# Mutating a minibinder against a bacterial response regulator

The target was a bacterial response regulator transcription factor, possibly a single domain of it.

Target sequence: MPVMDGIEVIRRIRAQATPLPFYIIILTGKGEKGDIITGLEAGADDYLSKPFDAGELKARLRVGRRMLDIQKKPAARITELSQALQHIKVLQGILPICSYCKKIRDDKGYWSQVEIYISQHSQADFSHGICPDCKKKYFPELCK

Starting binder: HHHLRPYPPGEPLLPIIFIAKVKDEEEARRDTRMIRRVIRERAKLGYEVSLIVVLRGRVWRYQ

Predicted starting complex, target first:
Amino acid sequence: MPVMDGIEVIRRIRAQATPLPFYIIILTGKGEKGDIITGLEAGADDYLSKPFDAGELKARLRVGRRMLDIQKKPAARITELSQALQHIKVLQGILPICSYCKKIRDDKGYWSQVEIYISQHSQADFSHGICPDCKKKYFPELCK
Amino acid sequence: HHHLRPYPPGEPLLPIIFIAKVKDEEEARRDTRMIRRVIRERAKLGYEVSLIVVLRGRVWRYQ
């Protein structure tokens, strides 16, 4: 069995191709400041100086749990936020609209109806109805 | 009864990893006993713990 120090253990743990995060705490003796710096540079997340009591240990474990919980944050949530920001930017920008037919030009130069453009570039959906003015104009017999 | 065993490289580890450099087995025992006591009292930690000890230039895992 090869001789190996604590720094090499940290490096080997961090070199593992694993989907799961690790939280690495170094337990250090008094006056071991060089080991702390080297260990953190090798990939340790935290340290705890000896002697330590239950309170100090509990505090470090809480930090570790919080960091592991954060690192489990799914990539899908980041994707969802990015998509929401893109939809907001589309709706906040200047839309190139035809002055006559009111179609909107997309980034490829094609002109689309407003409802098609908005459906393709946001999460908005449309319901359809007839406004009172159009009802009076196109269905006057229903306006008695 | 003794809980130290050699740690082969690449053996799977649990998510929270303590790495302790110790001078002797009594220091290792004190460190691991404190850690295990706190973990047992805190059932809501939600993550398993690995205890790695560096003693006399060798690397051990505490069970």

None of these binders was made or tested, so every structure and binding effect below is a prediction.

## The paired strand and the target's N-terminal region

The first variant, I17Y, was flagged for lower predicted affinity. Binder I17, in strand 1, made backbone hydrogen bonds to target Y23 and I25 while its side chain lay against I13, F22 and I24. Tyrosine kept all of this, so those contacts did not explain the drop. The starting design remained the template, the best design so far and the basis for the next variant.

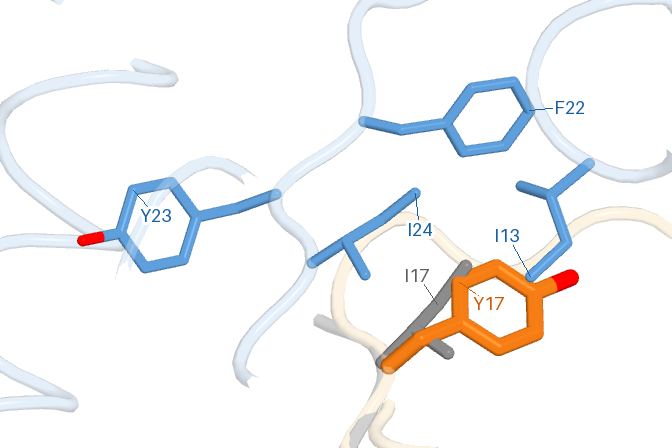
I17Y beside target I13, F22, Y23 and I24, with the old side chain gray, the new one orange and target residues blue. The close-ups each come from a single predicted structure, whose polar contacts are dashed; the description keeps to bonds found in a majority of the models.

The predicted effect of I17Y/R42M/V54T on binding was negative. In binder helix 1, methionine removed a positive charge near target R62 and reached L61. However, binder Y17 lost target F22, and T54 in strand 2 only grazed target D5, where valine had packed. Since I17Y had already hurt alone, it plausibly contributed here.

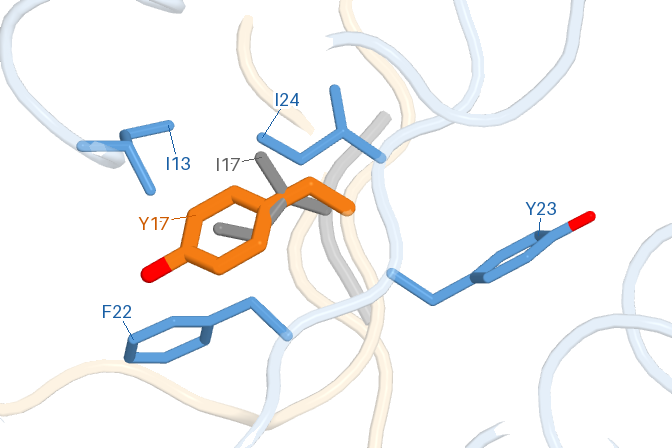
I17Y with target I13, F22, Y23 and I24.

With K44Y/G57F, modelled binding went down. Binder K44, in helix 1, had hydrogen-bonded through its backbone to target R65, and the binder's loop residue G57 to the backbone of target M4. Both bonds disappeared, and the new aromatic residues merely brushed the surface, apparently offering little in return.

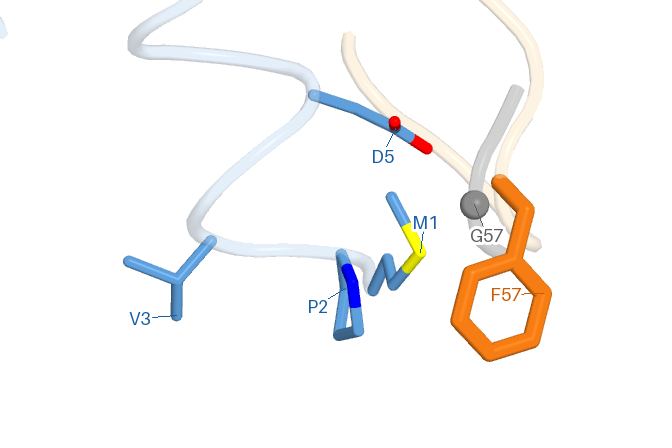
G57F near target M1, P2, V3 and D5.

## The hydrophobic patch and its surroundings

In the F18R variant, predicted recognition of the target was far poorer. Binder F18 had reached from strand 1 into a patch formed by target I25, L27, L57 and L61. With arginine, the binder could not be placed reliably, probably because this greasy site offered nothing to offset a buried charge.

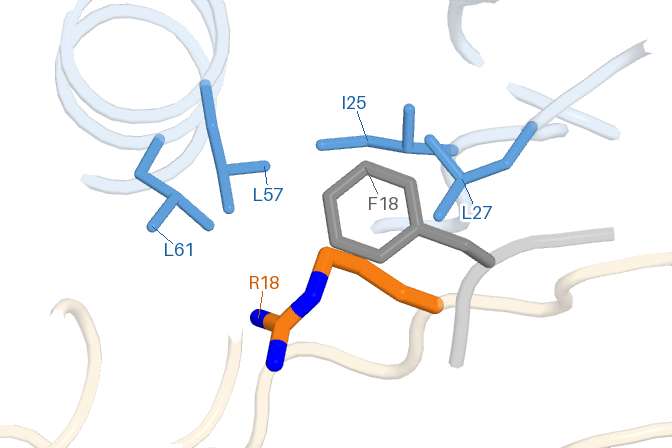
F18R with target I25, L27, L57 and L61.

Relative to the template, computed affinity decreased after I35R. Binder I35, in helix 1, had rested on target L57, whereas arginine found no lasting partner. Binder D31, L45 and Y47 also lost some packing. The same patch again seemed to disfavor charge.

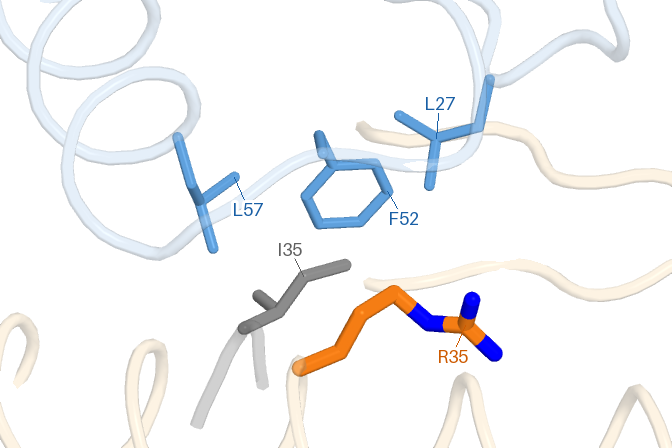
I35R with target L27, F52 and L57.

R58K moved predicted binding in neither direction. Binder R58, in strand 3, had only skimmed target M4, and lysine made no stable contact, so there was presumably little to lose. The mutation was not kept.

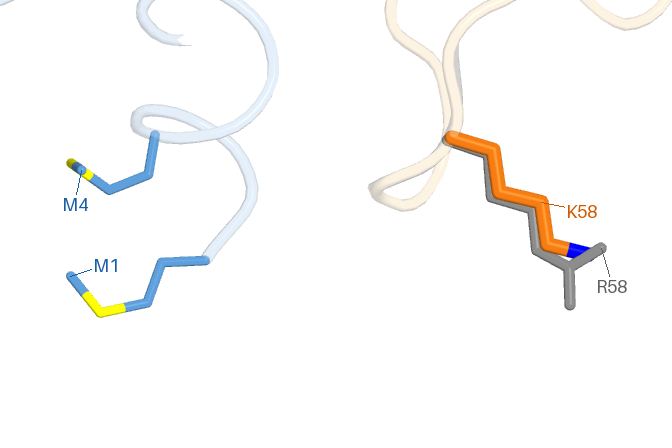
R58K near target M1 and M4.

Predicted affinity came out flat for F18Y. The ring stayed against target I25, L27 and L57, gave up L61, and gained a hydrogen bond to the L57 backbone. Having a partner may have paid for burying the hydroxyl. The template kept phenylalanine.

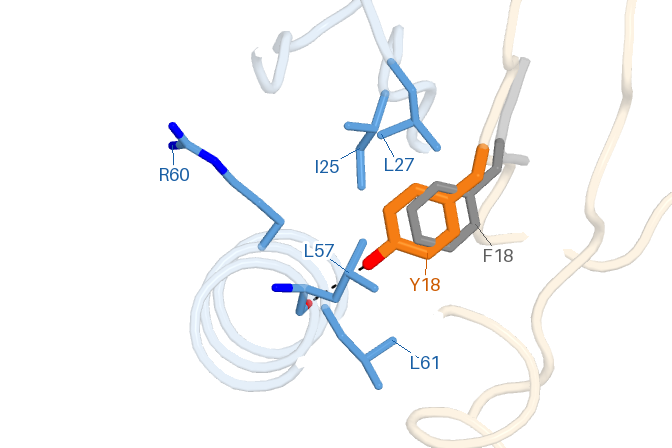
F18Y among target I25, L27, L57, R60 and L61.

## The leading loop and strand 1

The modelled effect of P6I/P15A/R42L was strongly negative. In the binder's leading loop, P6 had touched target M1 and P15 had paired with the backbone of target Y23, while R42 in the helix had leaned on target K58. No dependable binding arrangement emerged. Losing two prolines might have loosened the loop, but none of these mutations was tried alone.

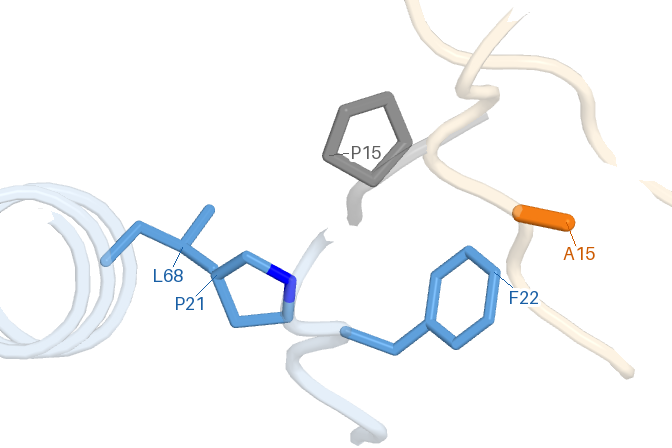
P15A, with the variant overlaid on the template's pose, near target P21, F22 and L68.

For P6R/F18V/I19L, expected binding stayed put. Binder R6 still met target M1. The smaller V18 held target I25 and L27 but fell short of L57 and L61, and binder L19 kept its backbone pairing while trading target I10 and I24 for V9. New bonds from binder K21 to target L27 and D35 may have compensated. Nothing was carried forward.

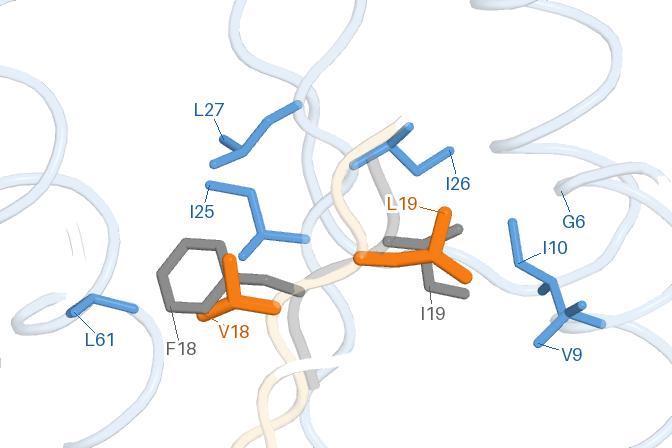
I19L and F18V with target V9, I10, I25, L27 and L61.

In the L14Y variant, predicted recognition was better, and it became the template. This loop position only grazed target F22 before and after, and binder G57 lost its backbone bond to target M4. The contacts did not account for the gain.

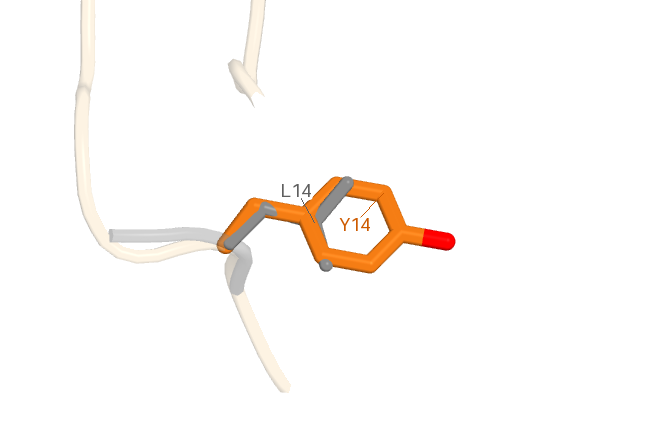
L14Y, with no target residue near enough to draw.

## The helix face and the neighboring strands

Against the new template, computed affinity was maintained after F18Y/L45Q. Binder Y18 again bonded to the backbone of target L57, this time retaining L61. In helix 1, binder L45 had been in only marginal contact, and Q45 made a backbone hydrogen bond to target R65. These extra bonds brought no net benefit, and neither mutation was kept.

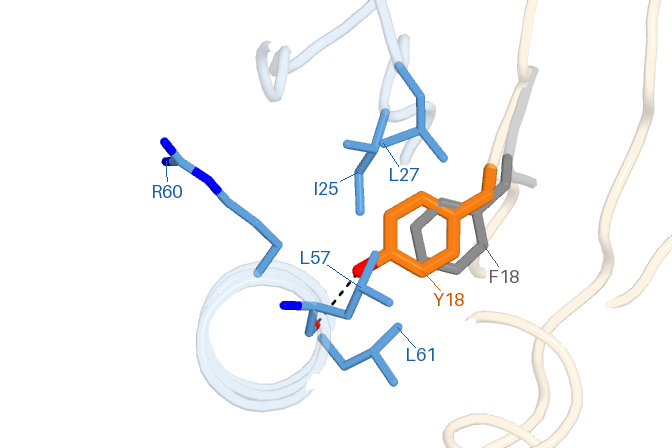
F18Y with target I25, L27, L57, R60 and L61.

I35V/R42M sent predicted binding upward, and both mutations joined L14Y in the template. Binder V35 kept target L57 and added F52. Binder R42 had sat close to the positively charged target R62 and R65, whereas neutral M42 nestled against K58 and L61. Less repulsion and better nonpolar packing were likely reasons, although neither mutation was isolated and R42M had also appeared in a losing combination.

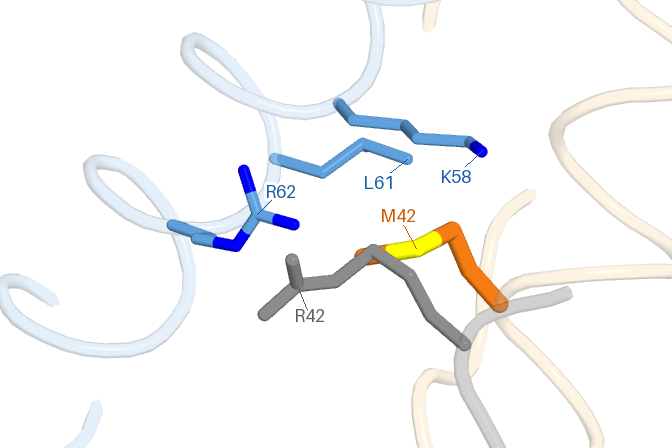
R42M beside target K58, L61 and R62.

P15S/V49A was flagged for a large fall in predicted affinity. Binder S15 preserved the backbone bond to target Y23, but A49 in strand 2 no longer reached target L61. Lost packing, a floppier loop or both could have been responsible. Both variants that replaced binder P15 fared very poorly, though each carried other changes.

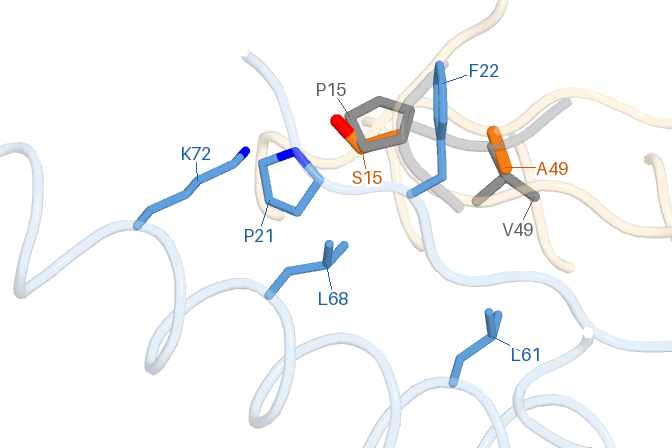
P15S and V49A with target P21, F22, L61, L68 and K72.

The computed effect of F18Y/D31Y/V59Y on binding was sharply negative. In helix 1, binder Y31 lay against target K50 and F52 but could not replace the aspartate's salt bridge to K50. In strand 3, binder Y59 kept target V9 and lost M4. F18Y had been tolerated earlier, which pointed toward the other two mutations without separating them.

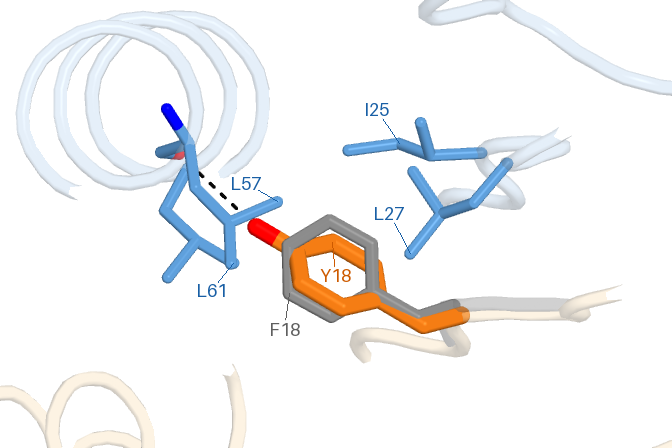
F18Y against target I25, L27, L57 and L61.

## The rim of the interface

With R58F, modelled binding held steady. Phenylalanine settled on target V3, where arginine had only brushed M1 and M4. Elsewhere, binder M34 gained target A54 and binder V38 lost target K58. As with lysine, the side chain at this position seemed to matter little, and the template was unchanged.

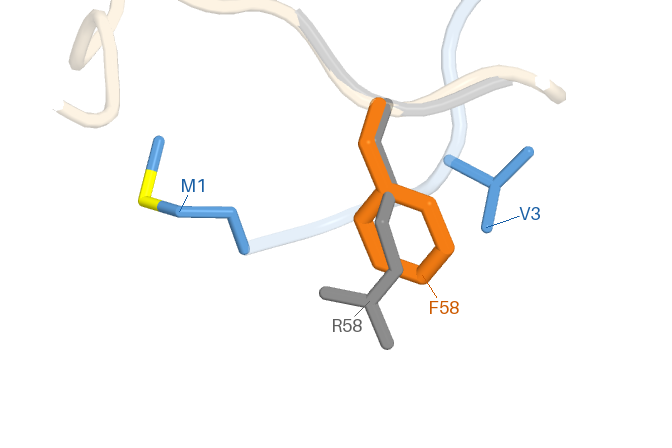
R58F near target M1 and V3.

In the Y7W/K21L/R36M variant, predicted recognition improved, and all three mutations were kept. In strand 1, binder L21 gave up lysine's salt bridge to target D35, but packed against I26, added a backbone bond to L27 and retained the one to K50. Neither W7 in the binder's loop nor M36 in its helix made steady target contact. The extended strand pairing was the most visible explanation, but indirect help from those two could not be excluded.

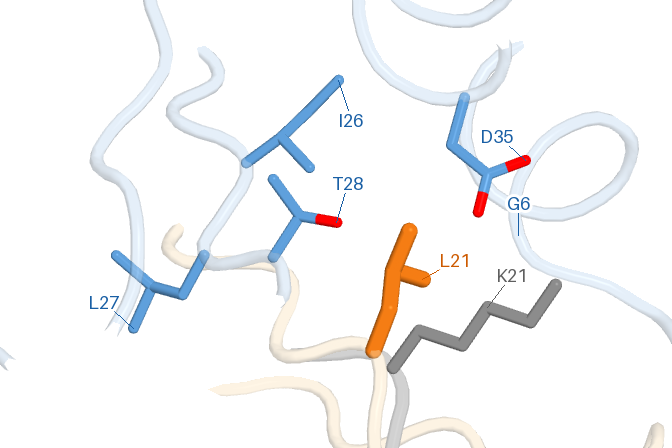
K21L with target G6, I26, L27, T28 and D35.

## The whole interface

The best design carried Y7W/L14Y/K21L/I35V/R36M/R42M. It was predicted to bind far better than the starting binder, with a confidently modelled interface.

Final binder: HHHLRPWPPGEPLYPIIFIALVKDEEEARRDTRMVMRVIREMAKLGYEVSLIVVLRGRVWRYQ

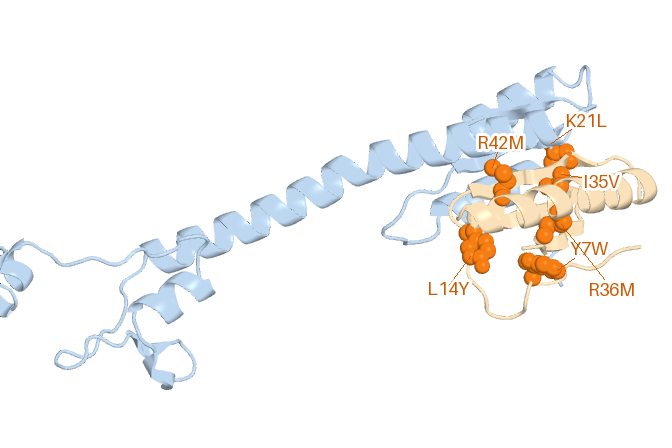
The final complex, with the target pale blue, the binder pale orange and side chains that differ from the start as orange spheres.

The predictions favored a binder whose residues 15 to 21 paired backbone to backbone with target Y23, I25 and L27, flanked by nonpolar side chains. Isoleucine suited binder position 17 better than tyrosine. Position 18 needed an uncharged, largely hydrophobic residue: phenylalanine or tyrosine served, as did valine in one combination.

Along the binder's helix, the favored design laid M34, V35, V38 and M42 over the target surface from F52 to L61, supported by binder V49. Acidic residues met the nearby lysines, with binder E27 and D31 at target K50 and binder E41 at target K58. Binder position 58 was permissive, and tyrosine was preferred to leucine at 14 for no evident reason.

The predictions argued most clearly against arginine at binder positions 18 and 35. More tentatively, because those mutations came in groups, they disfavored replacing binder P15, trimming V49, or putting aromatics in place of D31, K44, G57 or V59.